User: My target is a bacterial aspartyl/asparaginyl beta-hydroxylase domain-containing protein: MCDFDGHIRELGRVPEALLQPLDALLEHSRDTFLIENAHKPNKFGDFEKGTQHIVFQFPVSLNDHRRSDFMPIWDRYRDAIEPIIEAVTPHYGYENGKTCRIMLAKLKAGKQIHKHVDGMPAAAVPHKIHVPLVTHPDVRFWEDEDEYHLPRGSAFEVNNRIPHGGCNPSPVDRIHLIFDYFDAAA

The starting design is a 66-residue minibinder: MESEELRELEKELKELYRELDELQEIAIKRGLTEEEREEYMRVAAKYMKVFKKWRKARGGDSFFDF

Folding the sequences together gives this model.
């Protein structure tokens, strides 16, 4: 279950009705992205100032995915995000599935995320799941030497333990919901 | 001793949370004026300073130290 060694695994459809409450919150999200990004706990999310994050949940220690804190901004997004997570995660069949990181990640128009590996245990041990919210057909996600597009309407597990990154050559900002998921019973 | 430190930090976080909550709601609902943006930025910085201390008091890592 925790030994996914492919590049990308599709986890199923996420219906439009499930995404729309989050879309409503994103309508006025520019300042939220700017301010939450400036003060986020994760310093490695600012690749050449081309990205912005709103962090909702983050591990207490980079060595321990099992302890995490929620940021105050979570109270504003929780009702829109929790149903998405609940729709996606049953594919794992875990006895006691939990998240340890939840964020919105913007990759600005014309920018890229250089290839990297998520090395710290709190990032590498959980499943890393992307739910595309705002995207464009030209946006690329890289896994090793391969290139993919992750469209809105599905959820994807990505392998963050091999070199990965992406680019946004499109005229619009790309926004993904990203969360890390593990079995607390294991 | 550490228990008292945690309670003091949590009290500070609660107070700053209330200040943030109003600004975060406005930001999502209609966006911020320049004055509101400056205030949100200022309160968020204070919150994260206390939050960093609170995480360290609980044996956590702080990215702000690197």
């Amino acid at each position: 279950m925790c030994d996914f060694d492919g590049h990308i695994r599709e986890l199923g459809r996420v219906p439009e009705a499930l995404l729309q409450p989050l879309d409503a919150l994103l309508e006025h999200s520019r300042d939220t992205f700017l301010i939450e990004n400036a003060h986020k706990p994760n310093k490695f999310g600012d690749f050449e100032k081309g990205t912005q994050h709103i962090v909702f949940q983050f591990p207490v220690s980079l060595n321990d995915h099992r302890r995490s804190d929620f940021m105050p901004i979570w109270d504003r997004y929780r009702d829109a995000i929790e149903p998405i997570i609940e729709a996606v995660t049953p594919h794992y069949g875990y006895e006691n599935g939990k998240t340890c990181r939840i964020m919105l990640a913007k990759l600005k128009a014309g920018k890229q995320i250089h290839k990297h590996v998520d090395g710290m245990p709190a990032a590498a041990v959980p499943h890393k799941i992307h739910v595309p919210l705002v995207t464009h057909p030209d946006v690329r996600f890289w896994e090793d030497e391969d290139e993919y597009h992750l469209p809105r309407g599905s959820a994807f597990e990505v392998n963050n333990r091999i070199p990965h990154g992406g680019c946004n050559p499109s005229p619009v900002d790309r926004i993904h919901l990203i969360f890390d998921y593990f079995d607390a019973a294991a | 001793m550490e228990s008292e430190e945690l309670r003091e930090l949590e009290k500070e976080l609660k107070e700053l949370y209330r200040e943030l909550d109003e600004l975060q709601e406005i930001a999502i609902k209609r966006g911020l004026t320049e004055e509101e943006r400056e205030e949100y930025m200022r309160v968020a910085a204070k919150y994260m300073k206390v939050f960093k201390k609170w995480r360290k008091a609980r044996g956590g890592d702080s990215f702000f130290d690197f």

How does it sit?

Expert: Its first helix lies against target P72, I73 and R76. Its second runs past target I35, H39 and M71 to D69, and its tail reaches the loop around target V60. None of these binders has been made or tested, so all structures and binding effects are predictions. Each variant is compared with the template, the best design so far.

User: What do D21E and I28V do?

Expert: Predicted binding is much weaker, with no reliable bound model. In the template's first helix, D21 pairs with target R76, while I28 nestles against target L25, R76 and Y77. A longer acid or a smaller hydrophobe could spoil that fit.

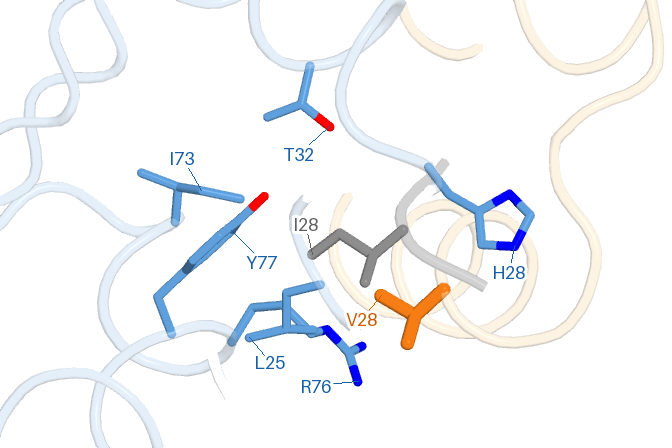
I28V near target L25, R76 and Y77, with the old side chain gray, the new one orange and target residues blue. The close-ups each come from a single predicted structure, whose polar contacts are dashed; the text goes by what most predictions agree on, which may be fewer bonds.

User: And R37E with R55M?

Expert: The pair is predicted to be strongly deleterious, and placement becomes uncertain. These second-helix arginines form salt bridges, R37 with target D31 and R55 with target D69. R55 also hydrogen-bonds to the target backbone at P59 and V60. Neither replacement supplies the positive charge those acids probably favor.

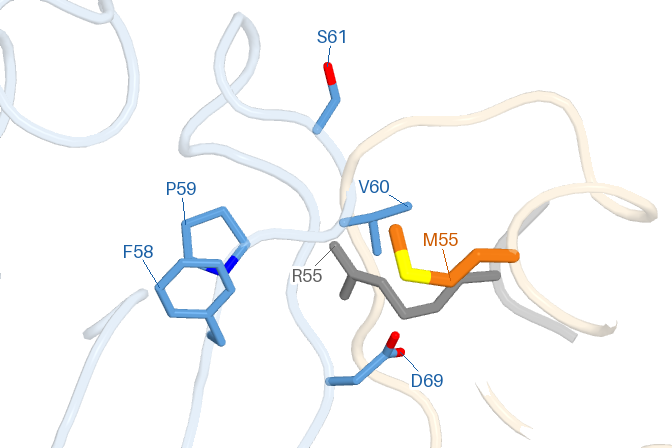
R55M, overlaid on the template's pose, near target P59, V60 and D69.

User: What about K29E alone?

Expert: Predicted binding is far weaker. K29, ending the first helix, makes a backbone hydrogen bond with target H28, whereas the glutamate holds no consistent contact. Binder M41 and F63 also lose packing. Charge reversal may shift the binder, though the contacts leave the cause unclear.

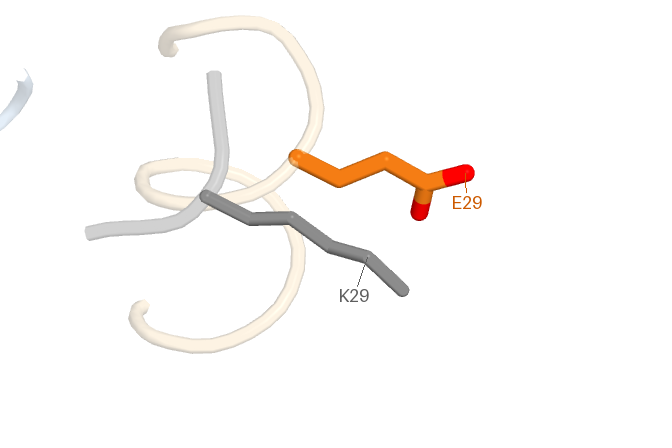
K29E, with no target residue near enough to draw.

User: How do R55N and R58D fare?

Expert: They are predicted to be highly deleterious, leaving no trustworthy pose. Both arginines pair with target D69. Asparagine is short and neutral, and aspartate would likely repel that acid, even though it removes a positive charge near target R67.

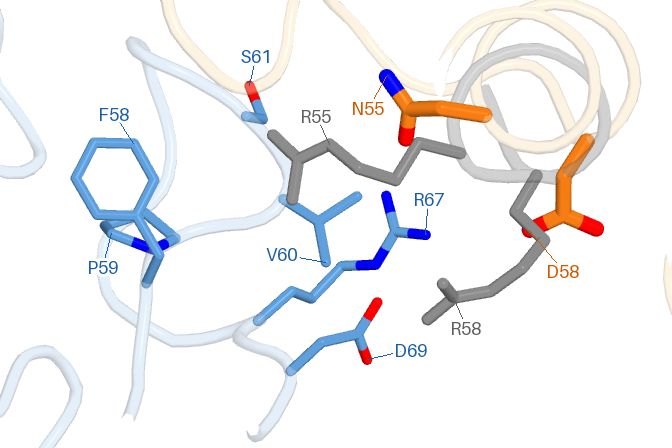
R55N and R58D near target V60, R67 and D69.

User: What happens with Y17M and F51L?

Expert: Predicted binding weakens greatly, and the complex cannot be modelled confidently. Y17 in the first helix rests on target P72 and hydrogen-bonds to target D75, a bond methionine cannot replace. F51 in the second covers target D69 and M71. Losing either ring could matter.

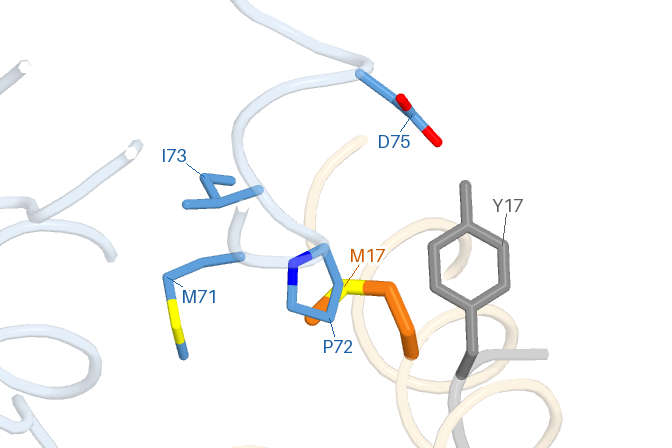
Y17M, overlaid on the template's pose, near target P72 and D75.

User: And E25Q plus R37A?

Expert: This variant is predicted to be strongly deleterious, with no dependable placement. E25 in the first helix pairs with target R76, and R37 with target D31. Neutralizing both removes two salt bridges, a plausible cause.

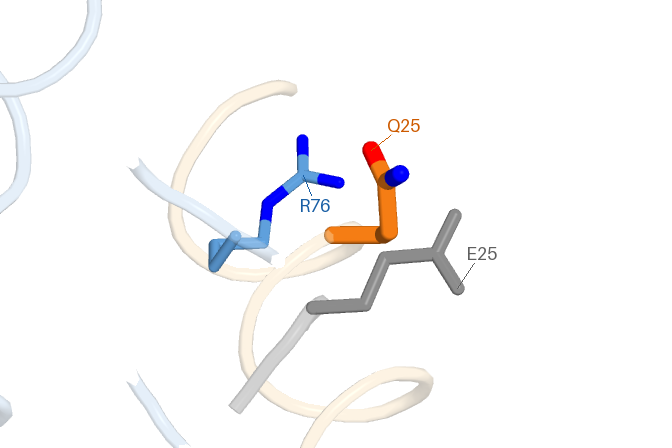
E25Q beside target R76.

User: What about R58W with F63Y?

Expert: Much weaker binding is predicted, and the pose is unresolved. Tryptophan cannot keep R58's salt bridge to target D69. Tyrosine adds a hydroxyl where the tail's F63 meets nonpolar target P41, F58 and L62. Either could be responsible.

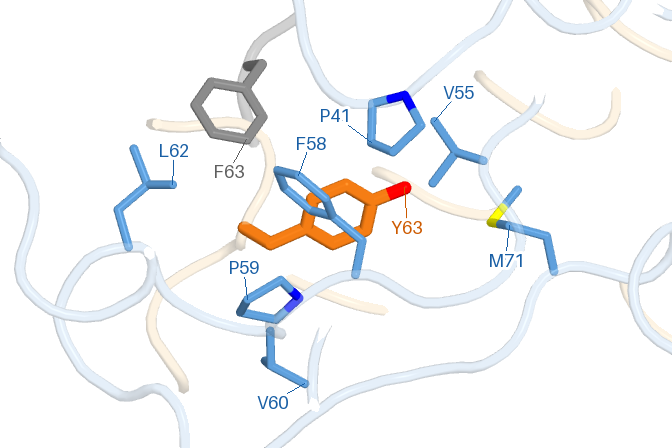
F63Y, overlaid on the template's pose, near target P41, F58 and L62.

User: What does G31E do?

Expert: It is predicted to be beneficial, and this variant becomes the template. In the loop between the helices, the glycine only grazes target H28 and D31, and the glutamate only grazes target R30 and D31. Binder D21 also ends up near the like-charged target D75. These contacts do not explain the gain.

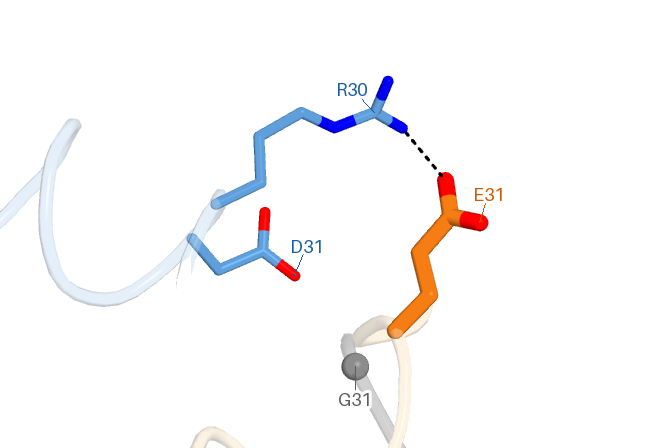
G31E near target R30 and D31.

User: How about A44V with F51L?

Expert: Predicted binding is weaker, so the template stays. In the second helix, A44 touches target H39, but valine meets target I35 instead. Leucine keeps F51's contact with target M71 and loses D69. Binder M41 also loses its backbone hydrogen bond with target H39, suggesting the helix sits differently.

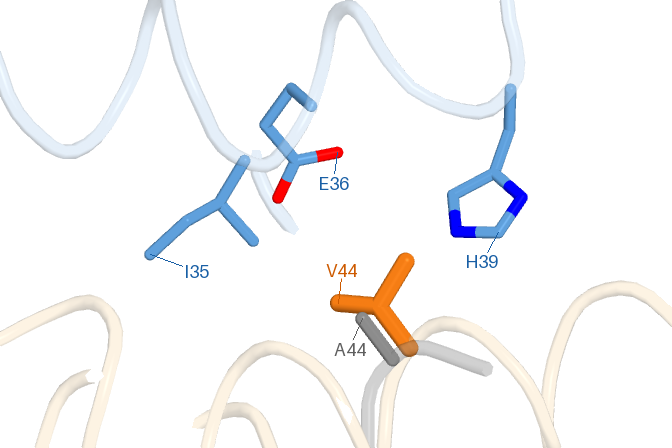
A44V near target I35, E36 and H39.

User: And A44V with L32G?

Expert: That combination is predicted to be severely deleterious, giving no credible bound structure. The loop residue L32 lies against target D31 and bonds to it through the backbone. Glycine removes the side chain and may loosen the loop, while valine may crowd the interface.

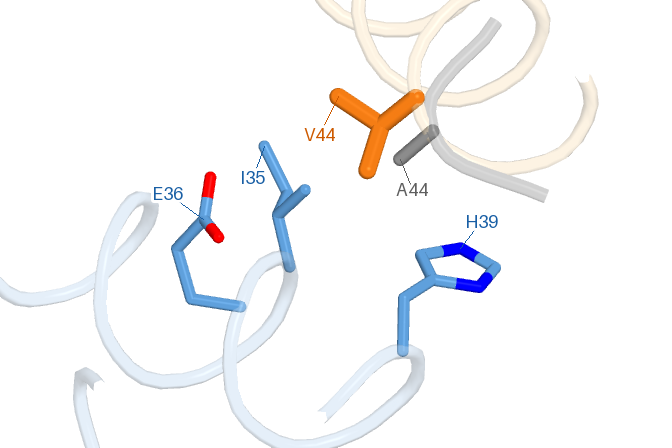
A44V beside target I35 and H39.

User: What about Q24E?

Expert: Predicted binding is far weaker, and the binder has no clear placement. Q24 in the first helix touches target I73 and hydrogen-bonds to target E36. Glutamate is similar in shape but swaps a hydrogen-bond donor for a negative charge, probably repelling that acid.

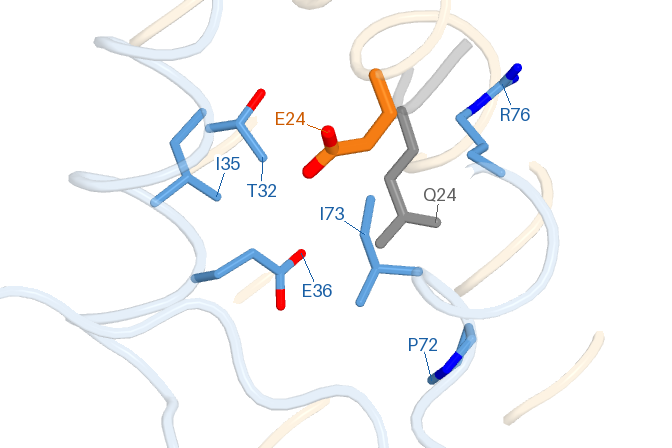
Q24E near target E36 and I73.

User: What comes of E31D and A44G?

Expert: Together they are predicted to be neutral, and the template stands. The aspartate sits near the target's own D31, a like charge, and glycine gives up most of A44's contact with target H39. New contacts, from binder A45's backbone to target H39 and from binder Y40 to target E36, may compensate.

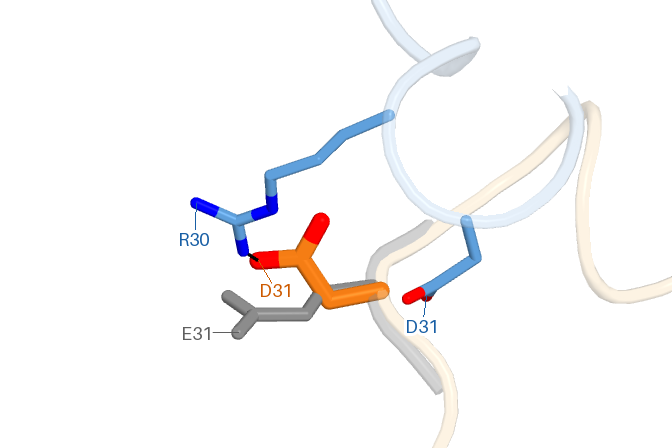
E31D near target R30 and D31.

User: And M48Y with F66E?

Expert: Predicted binding is about the same, so neither is kept. M48 in the second helix lies against target H39, P41 and M71. Tyrosine keeps H39, touches target P72 and hydrogen-bonds to target E36. At the tail's tip, glutamate loses F66's backbone bond with target K128, while binder S62 gains bonds to the target backbone at P59 and V60. Gains and losses may cancel.

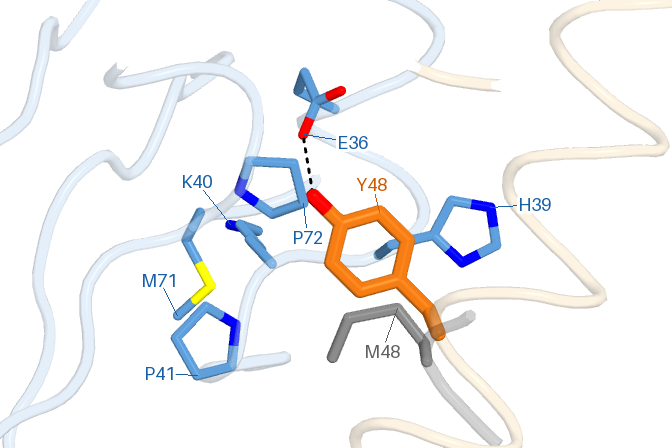
M48Y near target E36, H39, M71 and P72.

User: What do A27K and K29W do?

Expert: They are predicted to be very deleterious, with no convincing pose. In this template, both first-helix residues only brush target H28, and A27 also skims target T32. Bulkier side chains may not fit, but such light contacts explain little.

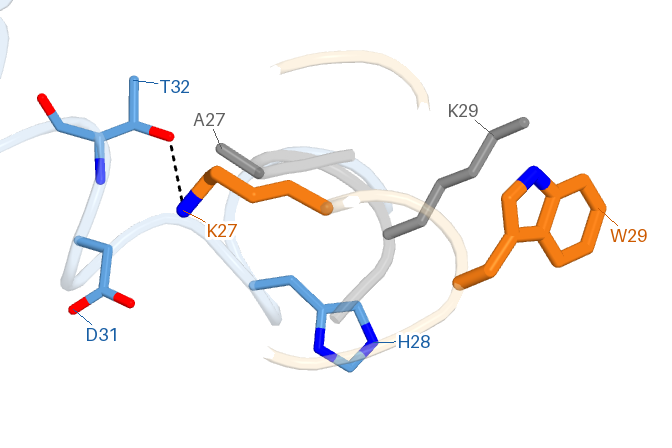
A27K and K29W near target H28, D31 and T32.

User: What about M48F?

Expert: The change is predicted to be neutral and is not carried forward. Phenylalanine keeps methionine's contacts with target H39 and M71 but loses P41. This position seems to accept several large, mostly nonpolar side chains.

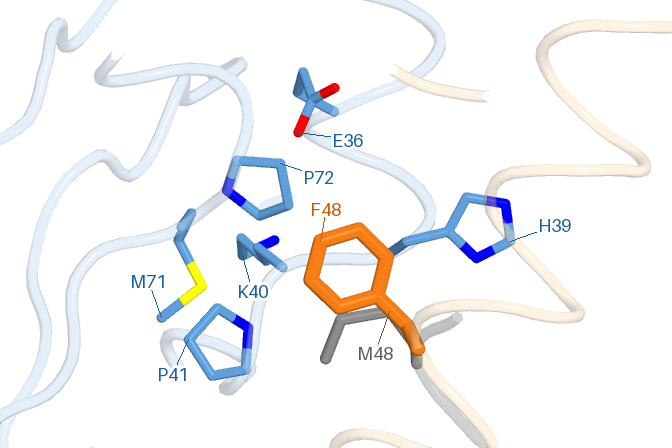
M48F near target H39, P41 and M71.

User: And Y17H with D21A?

Expert: Predicted binding is stronger, making this the template. Histidine preserves tyrosine's contact with target P72 and hydrogen bond to target D75. Alanine gives up D21's salt bridge to target R76 but removes a negative charge near target D75, and binder Q24 now leans on target R76. Reduced repulsion may help, though neither change is assessed alone.

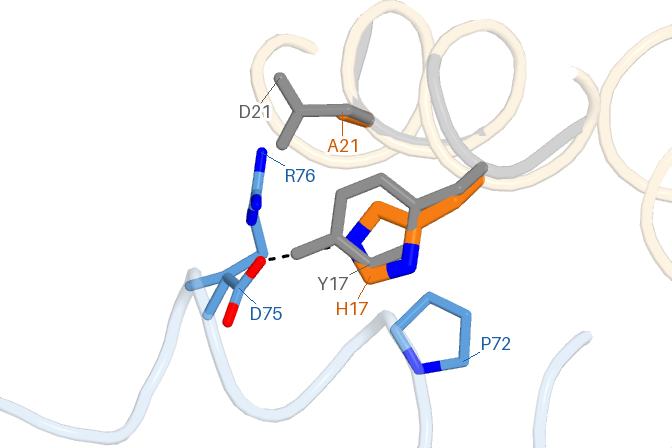
Y17H and D21A near target P72, D75 and R76.

User: Which design is best overall?

Expert: The one carrying Y17H, D21A and G31E, with a confidently modelled interface and much stronger predicted binding than the start: MESEELRELEKELKELHRELAELQEIAIKRELTEEEREEYMRVAAKYMKVFKKWRKARGGDSFFDF

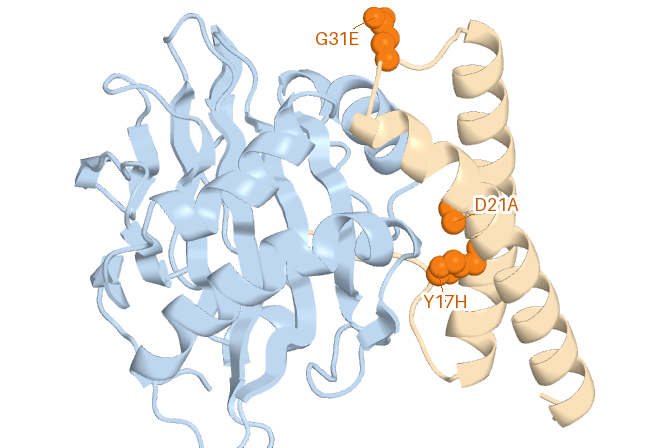
The final complex, with the target pale blue, the binder pale orange and side chains differing from the start as orange spheres.

User: What does this target want from a binder?

Expert: On the first helix, the predictions favor a hydrogen-bonding ring at 17 for target P72 and D75, and a neutral amide at 24 for target E36. The best design also keeps E25 and the hydrophobic I28 against target R76, and manages without an acid at 21. In the connecting loop, E31 is preferred to glycine, and L32 is retained.

On the second helix, the predictions favor arginines at 37, 55 and 58 facing target D31 and D69, a small residue at 44, a large hydrophobe at 48 and phenylalanine at 51. The tail's F64 and F66 cover target F58 in the final model.

Avoid glutamate at 24 or 29. Removing those arginines or putting valine at 44 also looks unfavorable, though that evidence comes only from paired changes.